An antibody binding this N-acetyltransferase from Eubacteriales faces a mixed surface. Acidic and basic side chains lie among tyrosines and isoleucines, spread over helices, strands and loops. The chemical problem is to cover the nonpolar patches without stranding a charge or crowding a neighbor.

Target sequence: MIRKLNENEINRVMKIWKEATIKAHDFIPEKYWIENYSIVKEEYIPKSETYVYLEESDIKGFISVINGEYIGALFIDVSCQGKGIGRKLIDYVRNIYNKLSLSVYKDNENAVNFYKKIGFQVKCEKIDKQTHKFEYIMVDKIL

Starting antibody Fv: VH: QVQLQQSDAELVKPGASVKISCKASGYTYVGDEFHWAKQKPEQGLEWIGYIIPALGITKYNEKFKGKATLTADKSSSTAYMQLNSLTSEDSAVYFCKREDDDHWGQGTTLTVSS VL: DIQMTQSPASLSVSVGETVTITCRASENILKYLAWYQQKQGKSPQLLVYAASNLADGVPSRFSGSGSGTQYSLKINSLQSEDFGSYYCQHNFVHRYTFGGGTRLEIK

A model of the two together, with the target as the first chain:
């Protein structure tokens, strides 16, 4: 089941975000993510359209879309990864929004491969000068 | 290549307001942060604040709260800074920069004169 | 807020000399520090990001180093085009602070 996030569920989503982003980004100091926790919770999530995937009334993953065009977050509970939840969340927002893009760290090979497999294509690269890591900018379709 | 274009120099009277623009060209990214800095003649740089246009997220140097207001037009990739209640202390060159760019914009000279 | 103390405030040197400019942070800034060059009448330009990485097109005679609270910009074999002002800036998330600047002048 996929639906919009309720306001009282933001702490559950933030727990998934923190654990999953740190695990996926072992090439970036954990402190970077900890220092970003408050702005993600207080600014990014509330100003995004966020959808949650539920199993047995428990949130197992979420996707956040910014301005109806940009996937700002896609995270799956670390205990539930590899079960196709990420594809289900992407397909859900594909039915709502027309043209989706995202950025993903080049060194996050699992995420890069996931997005390529489901139809996203690399449009360009940029360097994130705060982390000194390259990111891919990926688009759902190159027109 | 320089990808930021700031609005032209302004000459204004004390007590007025002014709005300075900074337009990005080329590729834009939803996470872009537009930063602003002030430099009085023969003085150092002061960070004013930033805006993330896609989300309307702003952060300000405490010194500039109430003086500066940051806004943006995400469809045109343009950031704006409004300066209120101008005094001669606001006469300076104002620079904008996206966080991930190497170059600041060309600067906008503001002269507040009676 | 993080305070950035930059030294020296000014320096008179000759072409060919080696100079070091330092920047001290009031707390550990984890290498989230940039160096800018500003030639007279021009906008600032990035020299170094993340404490030690040269921006594109910056000559190799420039180098950044440091960790924790102590950071340095070194210019080997100073050239005539290197005269101007230099600024460090702490730049992380919601904390952006310039150092006071260093004016590098011809002796």
């Amino acid at each position: 089941m996929i639906r919009k996030l309720n306001e009282n569920e933001i702490n559950r989503v933030m727990k998934i975000w923190k654990e999953a982003t740190i695990k996926a980004h072992d090439f970036i100091p954990e402190k970077y993510w900890i220092e970003n926790y408050s702005i993600v919770k207080e600014e990014y999530i509330p100003k995004s359209e966020t959808y949650v995937y539920l199993e047995e009334s428990d949130i197992k993953g979420f996707i956040s879309v910014i301005n109806g065009e940009y996937i700002g977050a896609l995270f799956i509970d670390v205990s539930c990864q590899g079960k196709g939840i990420g594809r289900k969340l992407i397909d859900y927002v594909r039915n709502i929004y027309n043209k989706l893009s995202l950025s993903v760290y080049k060194d996050n090979e699992n995420a890069v491969n996931f997005y390529k497999k489901i139809g996203f294509q690399v449009k360009c690269e940029k360097i994130d000068k705060q982390t000194h890591k390259f990111e891919y900018i990926m688009v759902d379709k190159i027109l | 290549q320089v990808q930021l274009q700031q609005s032209d120099a302004e000459l204004v009277k004390p007590g007025a307001s002014v709005k300075i623009s900074c337009k990005a060209s080329g590729y834009t990214y939803v996470g872009d942060e537009f930063h602003w800095a002030k430099q009085k003649p023969e003085q150092g740089l002061e960070w004013i604040g930033y805006i993330i246009p896609a989300l309307g997220i702003t952060k300000y140097n405490e010194k500039f709260k109430g003086k500066a207001t940051l806004t943006a037009d995400k469809s045109s990739s343009t950031a704006y800074m409004q300066l209120n209640s101008l005094t001669s202390e606001d006469s300076a060159v104002y620079f904008c920069k996206r966080e991930d760019d190497d170059h600041w914009g060309q600067g906008t000279t503001l002269t507040v004169s009676s | 807020d993080i305070q950035m103390t930059q030294s020296p405030a000014s320096l008179s040197v000759s072409v060919g000399e080696t100079v070091t400019i330092t920047c001290r942070a009031s707390e550990n800034i984890l290498k989230y520090l940039a160096w800018y060059q500003q030639k007279q009448g021009k906008s600032p330009q990035l020299l170094v990001y993340a404490a030690s990485n040269l921006a594109d097109g910056v000559p190799s005679r420039f180098s950044g180093s440091g960790s924790g609270t102590q950071y340095s910009l070194k210019i080997n074999s100073l050239q005539s085009e290197d005269f101007g002002s230099y600024y460090c800036q702490h730049n992380f998330v919601h904390r952006y602070t310039f150092g006071g600047g260093t004016r590098l002048e011809i002796k």

All structures and binding effects here come from computation, not measurement. Numbering runs sequentially along each chain, rather than by an antibody convention, and binder residues are marked heavy or light. Each mutant is compared with the reference, the best design so far, which is initially the starting Fv.

Problem. What follows from light Y49Q/V93Y, which changes a framework position and one in CDR-L3?

Solution. The modelled interaction gets much weaker, and the reference stays. Light Y49 originally lies against target I127, K129 and H132, while light V93 only grazes target N36 and Q130. The mutant cannot be placed reliably on the target, so its contacts are unknown and neither mutation can be blamed alone.

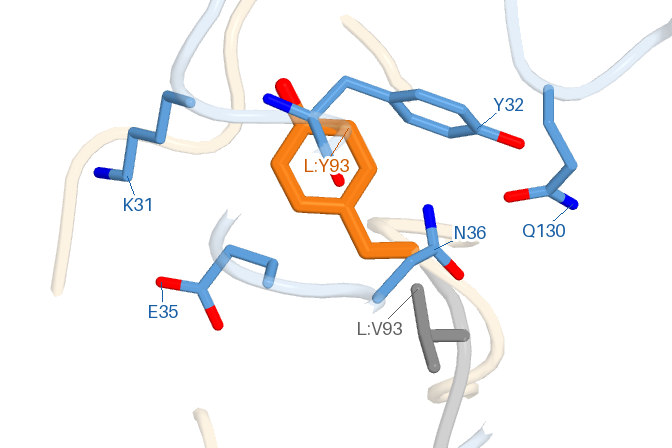
Light V93Y near target Y32, E35, N36 and Q130, with the old side chain gray, the new one orange and target residues blue. Only one of the repeated predictions is pictured each time, with dashes for its possible hydrogen bonds; the description keeps to bonds found in a majority of the models.

Problem. Heavy V30L lengthens a CDR-H1 side chain by one carbon. How does it fare?

Solution. It is predicted to be deleterious and is dropped. Valine rests on both I66 and Y70 in the target's strands, whereas leucine keeps only Y70, although light H94 gains contact with target I39. The shorter, beta-branched shape probably fits this patch better.

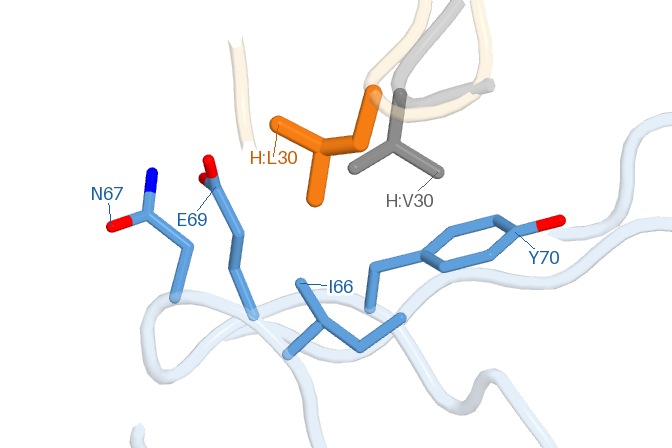
Heavy V30L beside target I66, N67, E69 and Y70.

Problem. What happens with heavy I57V/D102Y, in CDR-H2 and CDR-H3?

Solution. The pair is computed to be unfavorable, leaving the reference unchanged. Heavy I57 covers target E43 and Y44, but the smaller valine reaches only E43. Heavy D102 forms a salt bridge with target K129, which the uncharged tyrosine replaces with simple packing. Either loss could account for the result.

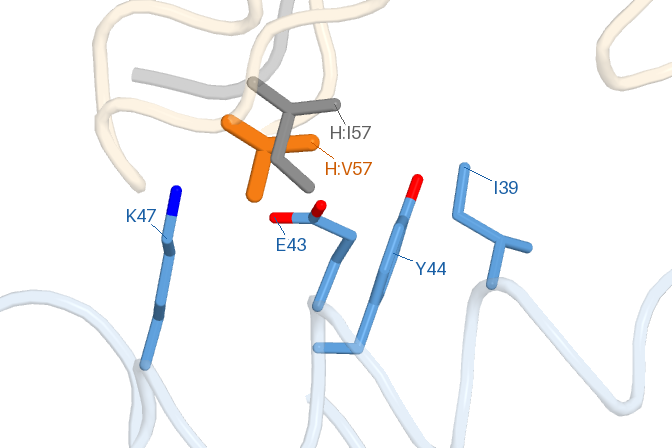
Heavy I57V near target I39, E43, Y44 and K47.

Problem. Heavy Y29F removes a hydroxyl from CDR-H1. What is the effect?

Solution. The mutation is predicted to be neutral, so tyrosine stays. Phenylalanine gives up hydrogen bonds to target Y70 and S103 but still packs against both, and against target K126 and I137. Those bonds apparently add little, perhaps because water is an equally good partner.

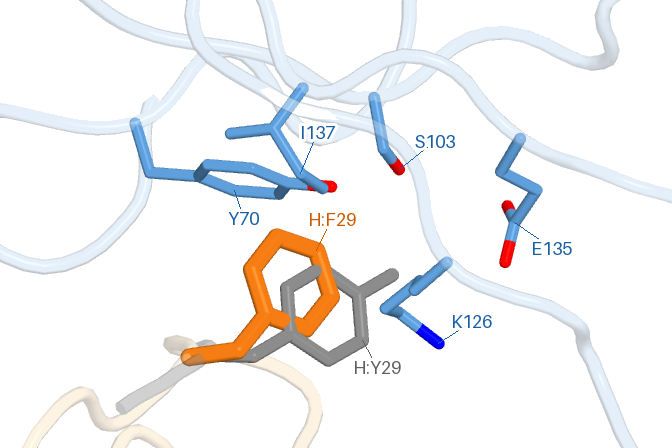
Heavy Y29F among target Y70, S103, K126 and I137.

Problem. How does light Y32H, a smaller and more polar ring in CDR-L1, compare?

Solution. The modelled interaction gets weaker, and the mutant is set aside. Histidine keeps tyrosine's packing on target Q130 and adds a hydrogen bond to its backbone. Elsewhere, amid some gains, heavy V30 loses target I66 and heavy L55 loses target K47. The new bond may not repay the cost of burying a polar ring and shifting the fit.

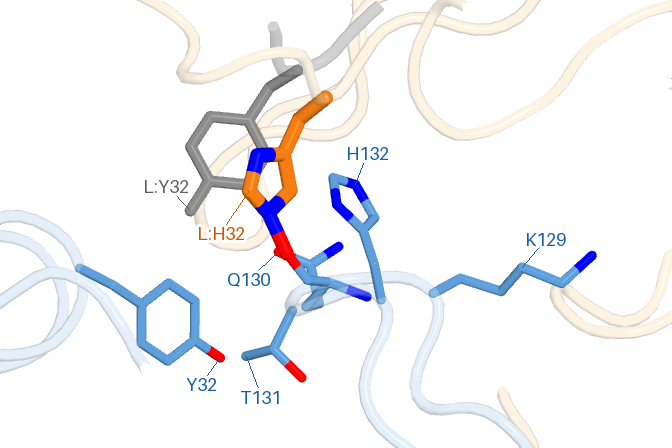
Light Y32H near target Y32, Q130 and T131.

Problem. Heavy G31E puts an acidic side chain into CDR-H1. What results?

Solution. The modelled interaction gets stronger, and this mutant becomes the reference. Glycine has no consistent target contact, while glutamate packs against target Y70 and hydrogen bonds to it. Heavy V30, I52 and K74 also gain packing on target E69, Y44 and N67, respectively, though heavy Y29 loses its bond to target S103. Glutamate seems to fill unused space, offering methylenes to the ring and a carboxylate that can accept a hydrogen bond.

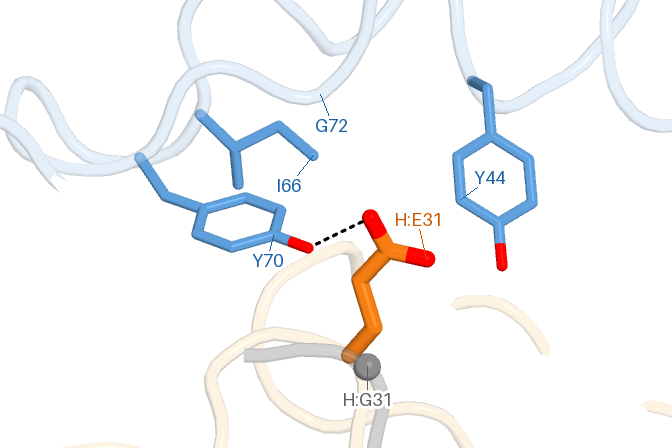
Heavy G31E near target Y44, I66 and Y70.

Problem. What does removing a methyl group from CDR-H2 with heavy A54G do?

Solution. The change is computed to be unfavorable and is not kept. Alanine just brushes target I66 and N67, while glycine makes a backbone hydrogen bond to N67. New polar contacts appear elsewhere, but heavy V30 leaves target I66 and E69, and heavy I52 leaves target Y44. A more flexible loop may support this packing less well.

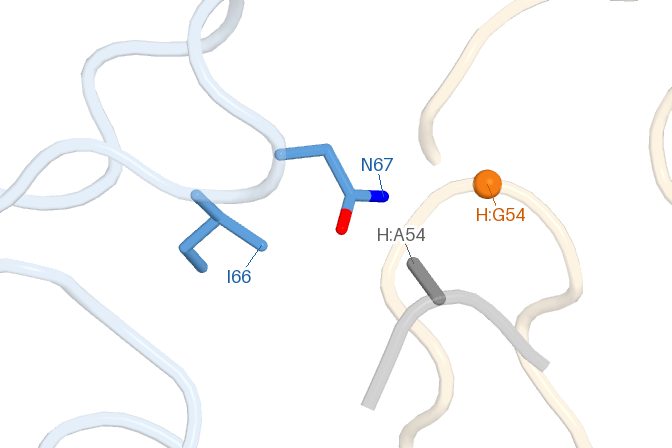
Heavy A54G beside target I66 and N67.

Problem. With glutamate now next door, how does heavy V30L behave?

Solution. It is predicted to be strongly deleterious, so valine remains. Of valine's target partners I66, E69 and Y70, leucine again retains only Y70. Heavy I52 also loses target Y44, and heavy K74 loses its hydrogen bond and packing with target N67. The same outcome in two backgrounds suggests that shape matters here, beyond hydrophobicity.

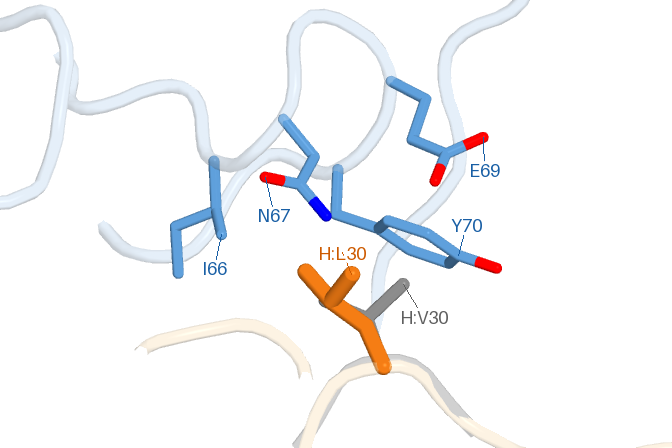
Heavy V30L in the G31E background, with target I66, N67, E69 and Y70.

Problem. What comes of heavy E99Q/light N53F, in CDR-H3 and CDR-L2?

Solution. Together they are predicted to be beneficial, and both enter the reference. Heavy E99 hydrogen bonds to target Q130, which glutamine scarcely touches. Light F53 loses asparagine's hydrogen bond to target H132 but keeps the packing. Among other shifts, heavy K59 reaches target I39 and light H94 bonds to target N36. Removing a charge from the interface may help, as may setting an aromatic ring against histidine, but their contributions cannot be separated.

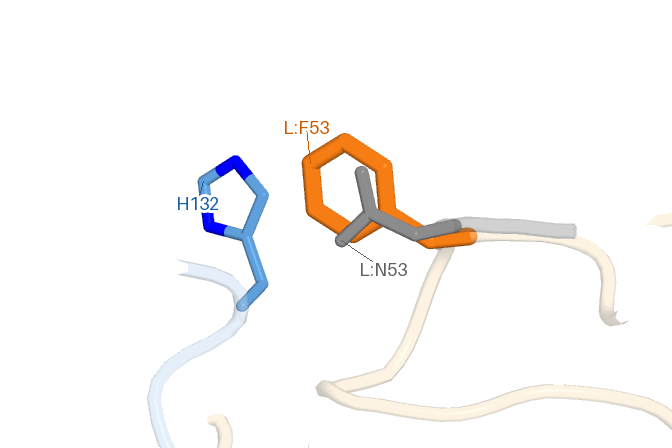
Light N53F beside target H132.

Problem. Heavy E33Y trades an acid for an aromatic ring in CDR-H1. How does it compare?

Solution. The modelled interaction is about unchanged, and glutamate stays. It has no regular target partner, and tyrosine only skims target Y44, while heavy K59 loses target I39. The ring probably engages too little surface to matter.

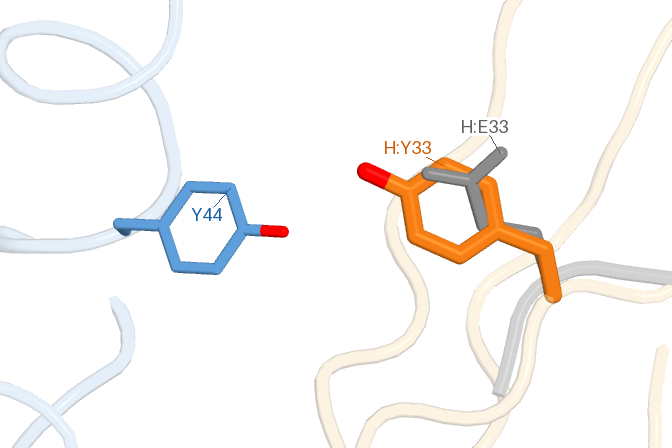
Heavy E33Y near target Y44.

Problem. What is the effect of light A50P in CDR-L2?

Solution. Proline is computed to be unfavorable and is discarded. Like alanine, it packs on target H132. Neighboring light Y49, however, loses its packing on target I127 and H132 and gains a hydrogen bond to the target Q130 backbone. Proline's constrained backbone may reposition this stretch of the light chain.

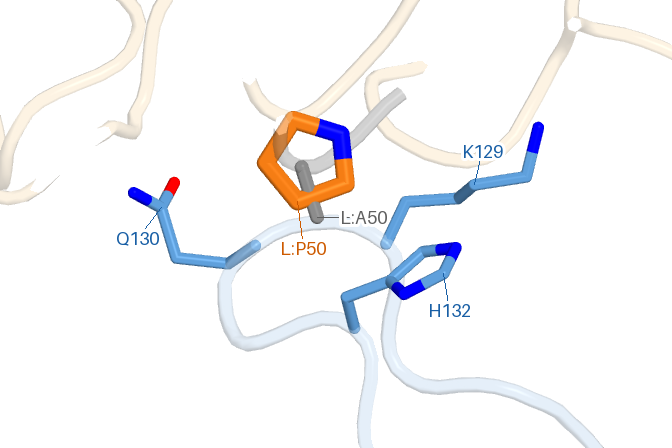
Light A50P near target K129, Q130 and H132.

Problem. Heavy L55F/light Y49W enlarges side chains in CDR-H2 and the light framework. What follows?

Solution. The modelled interaction gets far weaker, so neither is kept. Heavy L55 sits on target Y44, K47 and I66, and phenylalanine exchanges K47 for Y70. Light W49 retains tyrosine's target partners I127, K129 and H132. Elsewhere, heavy K59 loses target I39 and light Y32 loses target Y32, while polar contacts form. Crowding by either ring is plausible, but the contacts do not explain so large a drop.

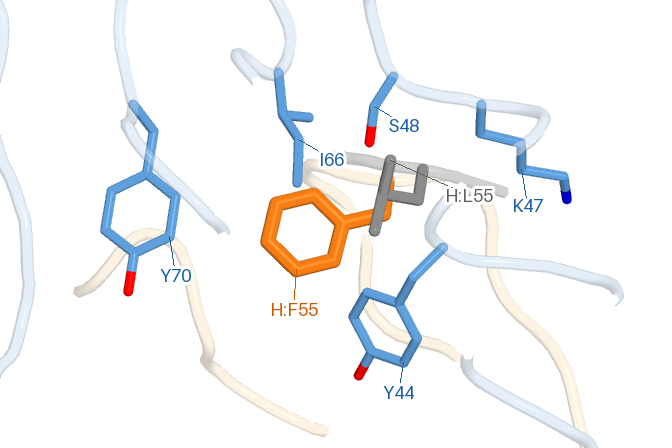
Heavy L55F among target Y44, K47, I66 and Y70.

Problem. How does an acid fare in CDR-L3, as light F92E?

Solution. It is predicted to be deleterious, and the reference holds. Phenylalanine lies across target K31 and E35. Glutamate forms a salt bridge with K31 but also approaches the like charge of E35, and light R95 comes close to target K31. Repulsion and lost packing probably outweigh the ion pair.

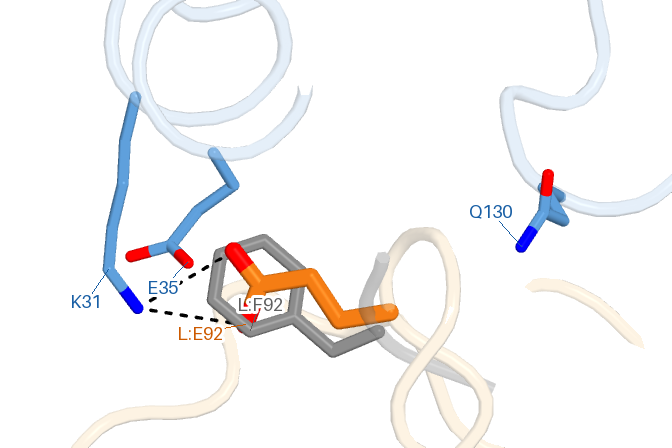
Light F92E beside target K31 and E35.

Problem. What does heavy Q99Y, a bulkier residue in CDR-H3, do?

Solution. The modelled interaction gets weaker, so glutamine stays. Tyrosine packs on target Q130, which glutamine hardly reaches, and heavy V30 regains target E69. These added contacts do not explain the outcome.

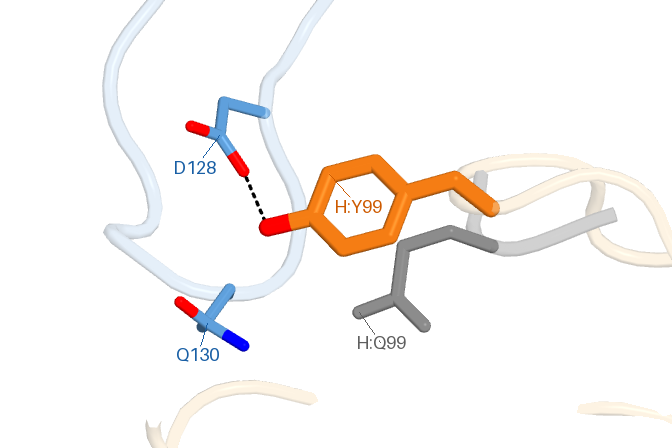
Heavy Q99Y near target D128 and Q130.

Problem. Light Y32F takes the hydroxyl off a CDR-L1 ring. What is the result?

Solution. The mutation is computed to be favorable and joins the reference. Both rings pack on target Y32, Q130 and T131, so the contacts show no cause. Phenylalanine may avoid the cost of desolvating a hydroxyl with no target partner. A preference for a nonpolar ring would also fit the earlier histidine result.

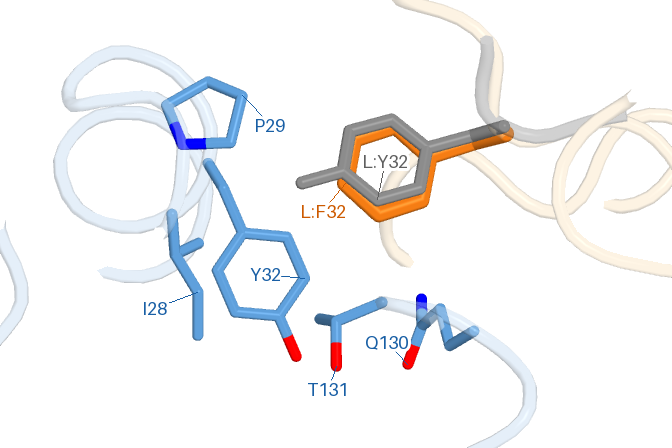
Light Y32F among target P29, Y32, Q130 and T131.

Problem. What happens when light Y49I makes this framework position aliphatic?

Solution. It is predicted to be neutral, and tyrosine is retained. Isoleucine keeps target K129 and H132 but not I127. Light A50 loses target H132, while heavy D100 gains packing on target K129. An aromatic ring therefore seems dispensable here.

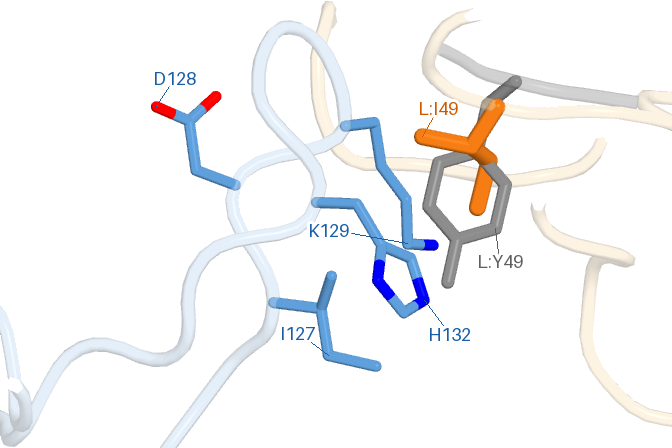
Light Y49I near target I127, K129 and H132.

The best design carries heavy G31E/E99Q and light Y32F/N53F. Its modelled interaction is much stronger than that of the starting Fv, and its interface is predicted with confidence.

Final sequence: VH: QVQLQQSDAELVKPGASVKISCKASGYTYVEDEFHWAKQKPEQGLEWIGYIIPALGITKYNEKFKGKATLTADKSSSTAYMQLNSLTSEDSAVYFCKRQDDDHWGQGTTLTVSS VL: DIQMTQSPASLSVSVGETVTITCRASENILKFLAWYQQKQGKSPQLLVYAASFLADGVPSRFSGSGSGTQYSLKINSLQSEDFGSYYCQHNFVHRYTFGGGTRLEIK

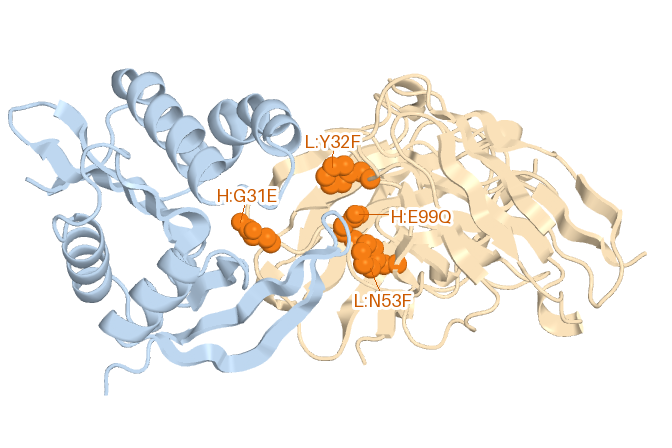
The final complex, with the target pale blue, the binder pale orange and side chains that differ from the start as orange spheres.

On the target's strands, the predictions favor a compact valine at heavy 30 against I66 and Y70, and glutamate at heavy 31 against Y70. That glutamate still packs in the final model, although its hydrogen bond is gone. Heavy 29 accepts tyrosine or phenylalanine beside target K126 and I137. Aliphatic heavy L55 and I57 cover the helical patch around target Y44, though neither was changed alone.

Around target K126 to H132, the favored design pairs heavy D100 and D102 with K126 and K129. It sets phenylalanine at light 32 against Q130 and T131, and tyrosine at light 49, where isoleucine does about as well, against K129 and H132. Heavy Q99 and light F53 are supported only as a pair. Over the opposite charges of target K31 and E35, phenylalanine at light 92 is preferred to an acid.

The predictions argue against leucine at heavy 30, glycine at heavy 54, tyrosine at heavy 99, histidine at light 32, proline at light 50, and enlarging heavy 55 and light 49 together. Overall, they favor preserving well-fitted packing over adding a hydrogen bond or salt bridge at its expense.